# Varying a minibinder against an anti-sigma factor antagonist

Target, an anti-sigma factor antagonist: MTTLAIQIDPPQDTRQRVTLSGRLDTHTFHDLDEALSPLLATPITTLVLDLADLEYISSAGIRSIFKARKALATRHGKVLVAHPQPQIRKVFDMVKAVPLSDVFASTEELDAYLSTMQRKVIEEHANGDAPIVSHFANA

Starting binder, 93 residues: SEESPEERIREVKELGRDMLRIAAKLMRKYGIKTWEAFERYAEEIERKGPPDTEDARLILAFSRKGKYLAEKAGPEVARSFAADRRELNRALQ

The binder's helix 1 lies against target residues including Lys90, Met94, Ala97 and Lys120. Its helix 3 covers the target's Val98, Val103, Phe104, Glu109 and Tyr113, while helices 1 and 4 meet target Phe136. All structures and outcomes here are computed predictions about the interface, not measurements.

Each variant mutates the current lead, the best binder so far, and is compared with it.

## R28E and L58R

Could you tell me whether the R28E/L58R variant loses or gains affinity relative to the starting binder?

Prediction: It loses affinity, and the start remains the current lead. Originally, Arg28 hydrogen-bonds to the backbone of target Ala139, and binder Leu58 rests on target Ala112 and Thr116. The variant cannot be placed reliably on the target, so its contacts offer no explanation.

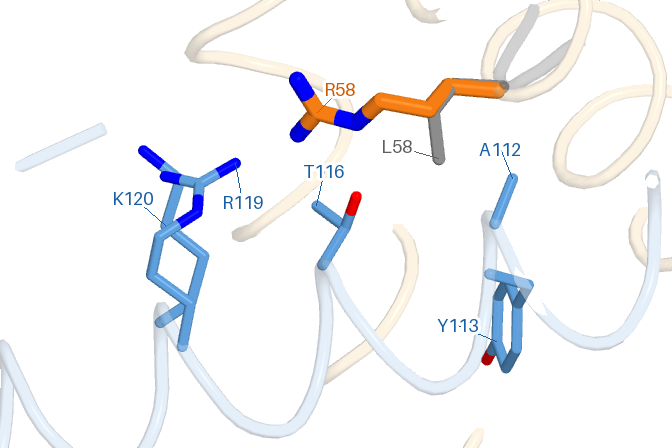
L58R is overlaid on the earlier pose, with the old side chain gray, the new one orange, and target residues including Ala112 and Thr116 blue. Dashes in these pictures mark polar contacts in a single prediction; only those that persist from model to model count as bonds in the text.

## E11I

True or false: E11I would cost the binder some of its binding.

Prediction: False; it gains a great deal and becomes the current lead. In binder helix 1, Glu11 only grazes target Ala97, whereas Ile11 packs against target Asp93 and Ala97. A nonpolar side chain probably suits the alanine's methyl group better, and it removes a negative charge near the aspartate.

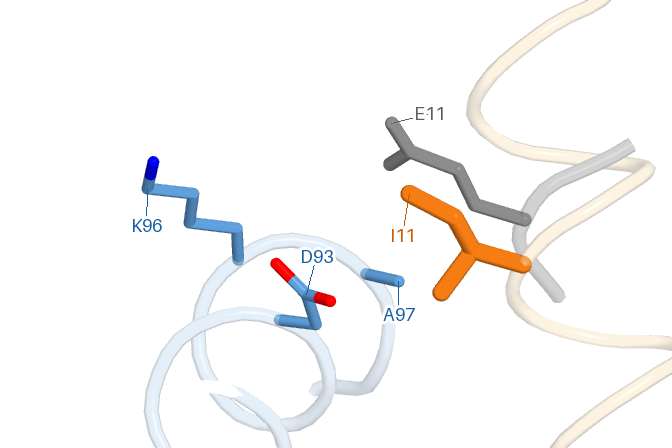
E11I is shown with target Asp93, Lys96 and Ala97.

## E3F and E87I

Are E3F and E87I together expected to enhance or reduce affinity?

Prediction: They enhance it, and both are carried forward. Glu3, in a binder loop, hardly reaches target Lys96, but Phe3 lies across target Asp93, Lys96 and Ala97. Binder Ile87 gives up the glutamate's hydrogen bonds to target Ser134 and His135 while staying against Phe136, and binder Ile11 loses contact with target Ala97. Added nonpolar packing may outweigh these losses, though neither mutation can be credited alone.

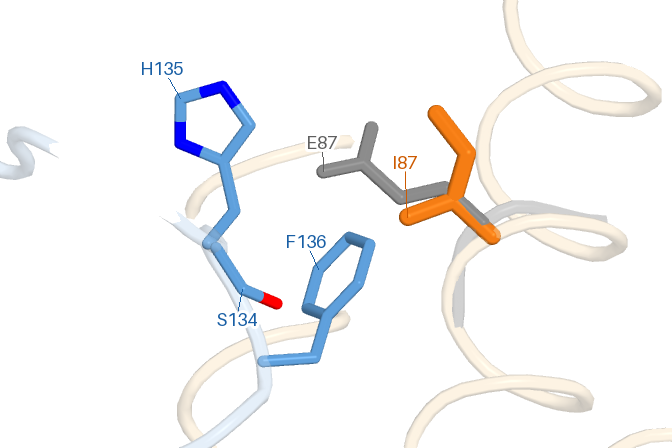
E87I is shown with target Ser134, His135 and Phe136.

## L20F

Does the L20F variant lose or gain affinity relative to the current lead?

Prediction: It loses affinity and is set aside. Both leucine and phenylalanine contact target Phe136. Elsewhere, binder Glu14 gains a salt bridge to target Lys90, but binder Met19 and Lys65 part from target Tyr113 and Val98, respectively. The larger ring may disturb the surrounding fit.

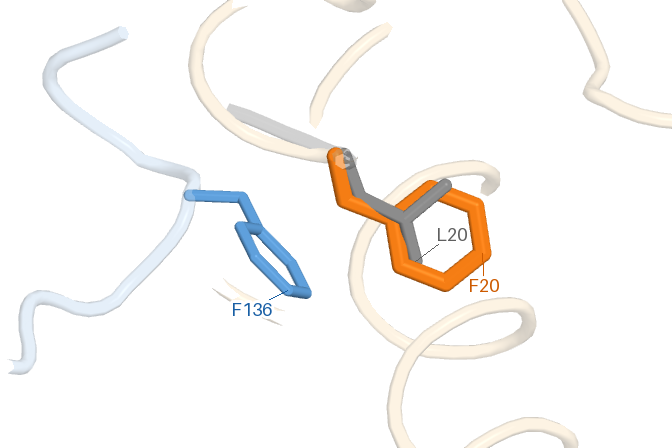
L20F is shown with target Phe136.

## R28S

True or false: R28S would weaken binding.

Prediction: False; binding stays about the same, and the current lead stands. Binder Arg28 hydrogen-bonds to the backbone of target Phe136 and Ala137, while serine makes no lasting contact. These bonds near the end of the target chain seem to contribute little.

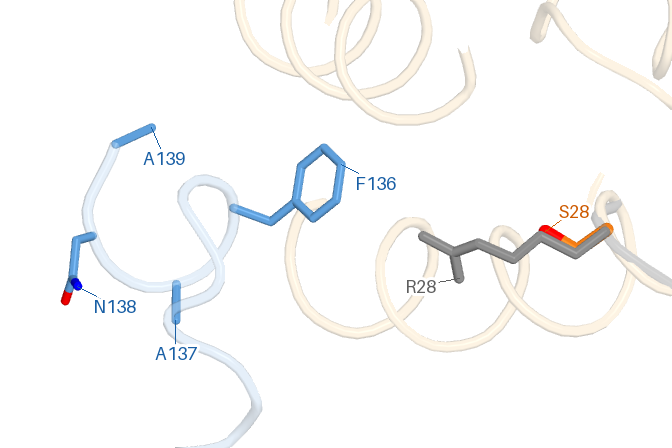
R28S is shown with target Phe136 through Ala139.

## L60F and F62N

Is the L60F/F62N pair expected to be affinity-enhancing or affinity-reducing?

Prediction: It is strongly reducing, and neither mutation is kept. In binder helix 3, Leu60 rests on target Glu109 and Phe62 on target Tyr113. Afterward, Phe60 merely brushes target Ala105, and Asn62 has no stable partner. The binder shifts, separating its Ile22 from target Met117 and Lys120, and its Leu58 from target Thr116. Lost aromatic packing is a plausible cause, but the added bulk at position 60 could also matter.

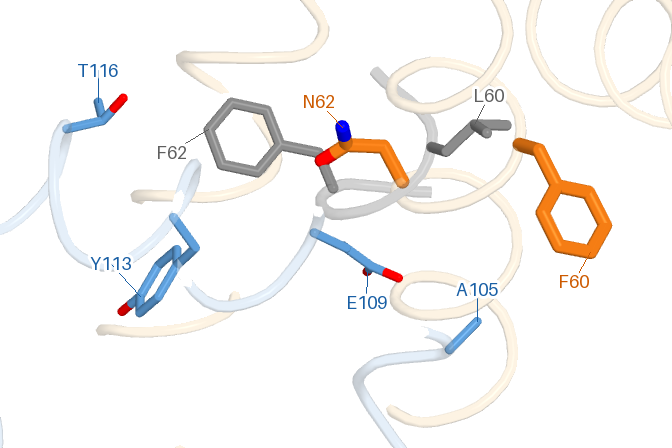
L60F and F62N are shown with target Ala105, Glu109, Tyr113 and Thr116.

## K25Q and Y68V

Would you tell me whether K25Q with Y68V loses or gains affinity?

Prediction: It loses a great deal, so the current lead stays. Binder position 25 trades contact with target Ala139 for a hydrogen bond to target Lys120. Binder Tyr68 spans target Val98, Pro99 and Val103, of which the smaller valine reaches only Val103. Other binder contacts with target Phe104, Tyr113 and Thr116 also go. Uncovering the nonpolar loop probably hurts, although Y68V is not tested alone.

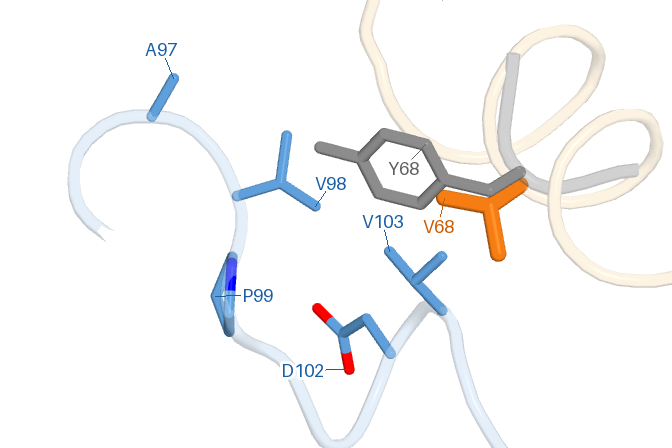
Y68V is shown with target Val98, Pro99 and Val103.

## R8I

True or false: R8I would cost the binder some affinity.

Prediction: True; much is lost, and Arg8 stays. This binder arginine packs against target Ala97, which isoleucine scarcely reaches, and binder Phe3 loses its Ala97 contact too. Arginine's long side chain may supply reach that a shorter, branched one lacks.

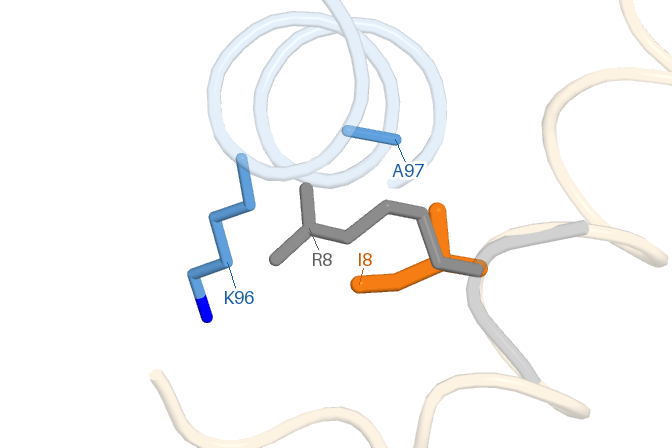
R8I is shown with target Lys96 and Ala97.

## L20H

Is L20H expected to enhance or reduce affinity?

Prediction: It reduces affinity sharply and is dropped. Binder Leu20 sits against target Phe136, whereas histidine holds no steady contact. The pose shifts, and despite new contacts with target Ala97 and Asp102, binder Val12, Arg21 and Ile22 lose packing on target Ala97, Phe136 and Met117, respectively. Taken with L20F, this suggests the position prefers a moderate aliphatic side chain to a ring.

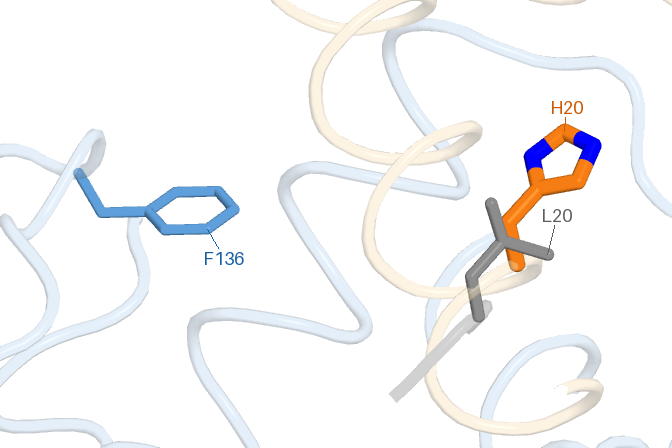
L20H is shown with target Phe136.

## R21E and K65L

Does the R21E/K65L variant lose or gain affinity against the current lead?

Prediction: It gains affinity and becomes the current lead. Binder Arg21 puts a positive charge beside target Lys120. Glu21 forms a salt bridge there instead, though it lies near target Glu124 and loses a hydrogen bond to target His135. Binder Leu65 gives up lysine's hydrogen bond to target Tyr113 and contact with Val98, settling among target Val103, Phe104 and Tyr113. Either charge pairing or a better match to this hydrophobic patch could explain the gain.

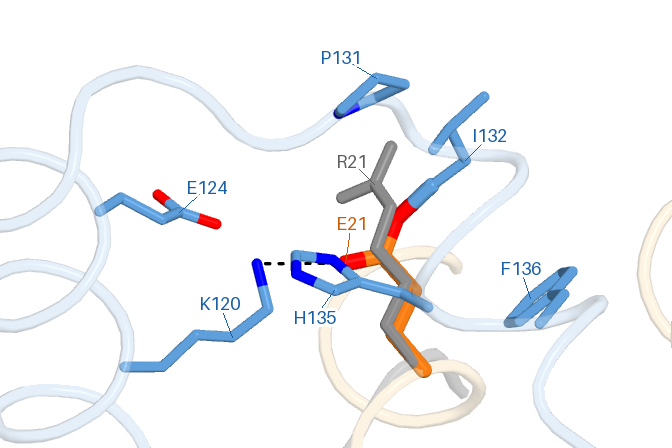
R21E is shown with target Lys120, Glu124, His135 and Phe136.

## V12I and R28E

True or false: V12I with R28E would sacrifice some binding.

Prediction: False; binding holds about level, and neither is adopted. Binder Ile12 keeps valine's contact with target Ala97 and adds Val98. Binder position 28 loses touch with target Ala139, and a salt bridge from binder Glu14 to target Lys90 disappears. Tolerance of R28E here points toward L58R as the earlier liability, although the backgrounds differ.

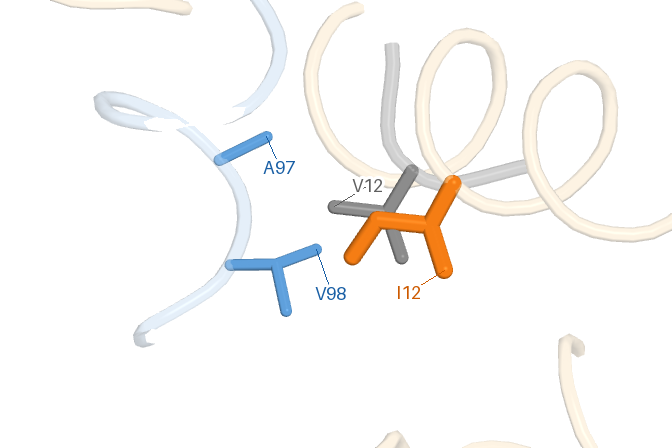
V12I is shown with target Ala97 and Val98.

## E21L

Is E21L expected to be affinity-enhancing or affinity-reducing?

Prediction: It is neither, so the binder keeps Glu21. Leucine retains packing on target Phe136 while shedding both the salt bridge to target Lys120 and the like-charge pairing with target Glu124. Those effects may cancel, or the bridge may be worth little.

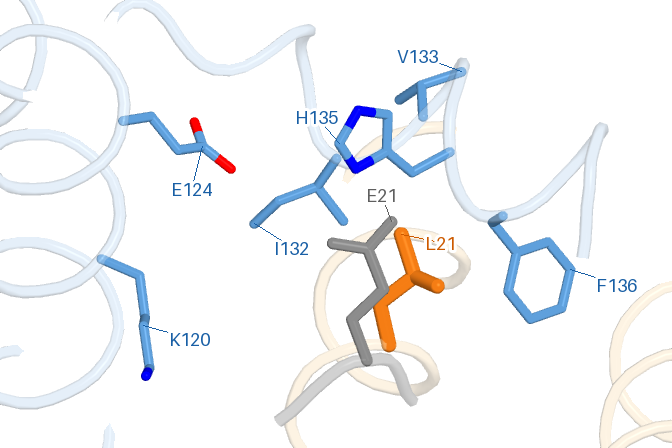
E21L is shown with target Lys120, Glu124 and Phe136.

## F3L and D18E

Could you say whether the F3L/D18E variant loses or gains affinity?

Prediction: There is no clear gain or loss, and the current lead stands. Binder Leu3 keeps phenylalanine's contacts with target Lys96 and Ala97 but misses Asp93. Binder Glu18 preserves aspartate's salt bridge to target Lys90 and packing on Met117, while the bridge to target Lys120 becomes simple contact. Both mutations conserve side-chain character, which may explain the tolerance.

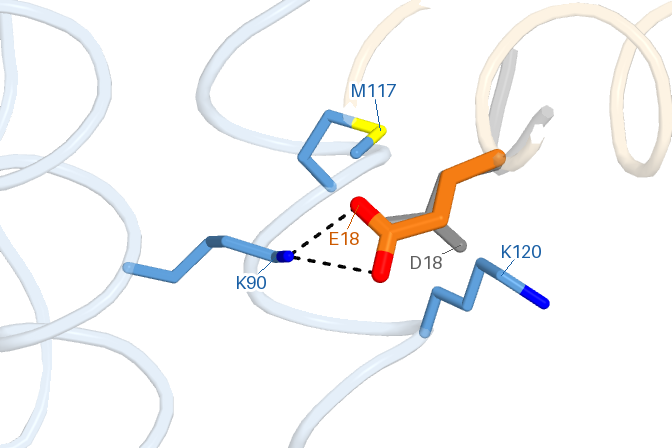
D18E is shown with target Lys90, Met117 and Lys120.

## F3L and L15F

True or false: F3L with L15F would cost the binder some binding.

Prediction: False; binding is about unchanged, and neither is kept. Binder Leu3 again misses target Asp93, and binder Phe15 rests on target Met94, as Leu15 does. The flexible methionine may accommodate either hydrophobic partner.

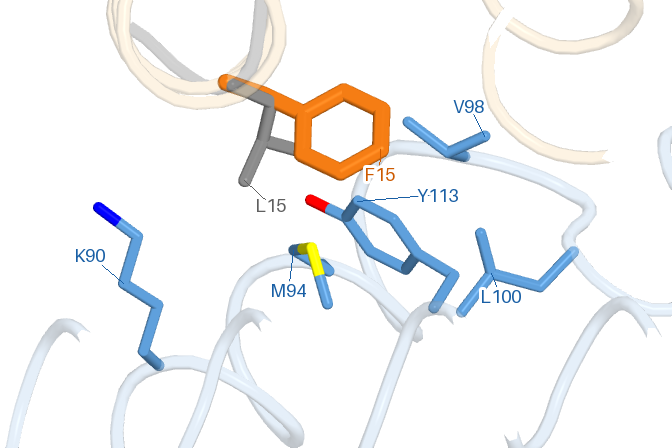
L15F is shown with target Met94, Val98, Leu100 and Tyr113.

## R57H and L60R

Are R57H and L60R together expected to raise or lower affinity?

Prediction: They do neither, leaving the current lead in place. Before and after, binder position 57 touches target Glu108 and position 60 touches target Glu109. The new arginine forms no salt bridge, so a nearby opposite charge does not guarantee a pairing.

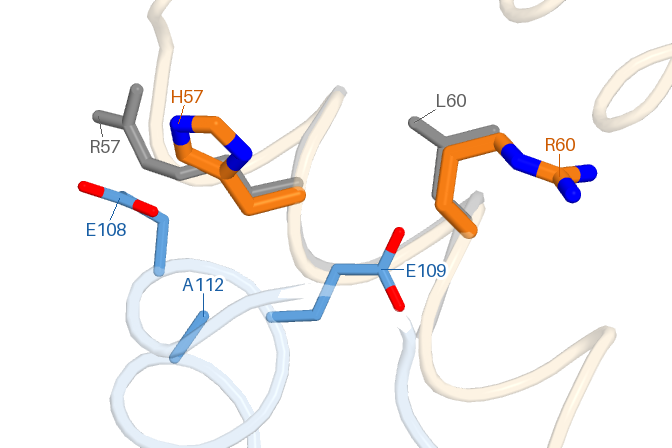
R57H and L60R are shown with target Glu108, Glu109 and Ala112.

## E21R and R64K

Does E21R with R64K lose or gain affinity relative to the current lead?

Prediction: Affinity is about the same, and neither is carried forward. Binder position 21 switches its salt bridge from target Lys120 to Glu124 and stays on Phe136. Binder Lys64 keeps arginine's bridge to target Glu109 but loses contact with Val103. With both charges nearby on the target, position 21 seems able to carry either sign. This hints that K65L drives the earlier gain, though no variant isolates it.

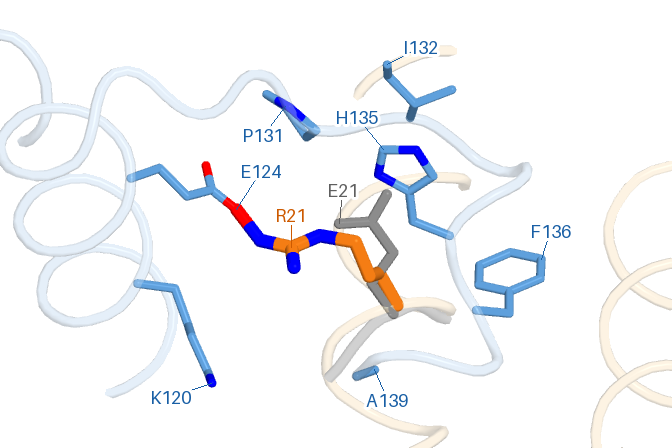
E21R is shown with target Lys120, Glu124 and Phe136.

## What does this target want from a binder?

The best design carries E3F, E11I, R21E, K65L and E87I. It is predicted to bind far better than the start, with a confidently modelled interface.

Its sequence: SEFSPEERIRIVKELGRDMLEIAAKLMRKYGIKTWEAFERYAEEIERKGPPDTEDARLILAFSRLGKYLAEKAGPEVARSFAADRRILNRALQ

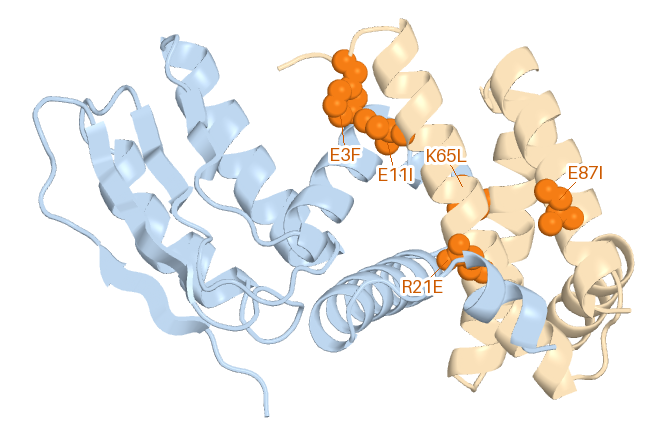
The final complex shows the target in pale blue and the binder in pale orange, with side chains that differ from the start as orange spheres.

The predictions favor nonpolar packing in three areas. Around target Ala97, they favor isoleucine at binder position 11, the clearest single gain, beside the long Arg8 and either phenylalanine or leucine at position 3. Across target Val98, Val103, Phe104 and Tyr113, they favor the binder's aromatic Phe62 and Tyr68 with Leu65, and Leu58 nearby, although this evidence comes from paired mutations. At target Phe136, they favor binder Leu20 and accommodate Ile87.

The modelled interface also pairs acidic binder position 18 with target Lys90, and basic position 64 with target Glu109. Binder positions 21 and 28 accept varied chemistry.

The predictions argue against phenylalanine or histidine at binder position 20, isoleucine at 8 and, less certainly, a positive charge at 58 or small replacements for the rings at 62 and 68. Hydrophobic side chains appear to help only where their length and shape fit the target surface.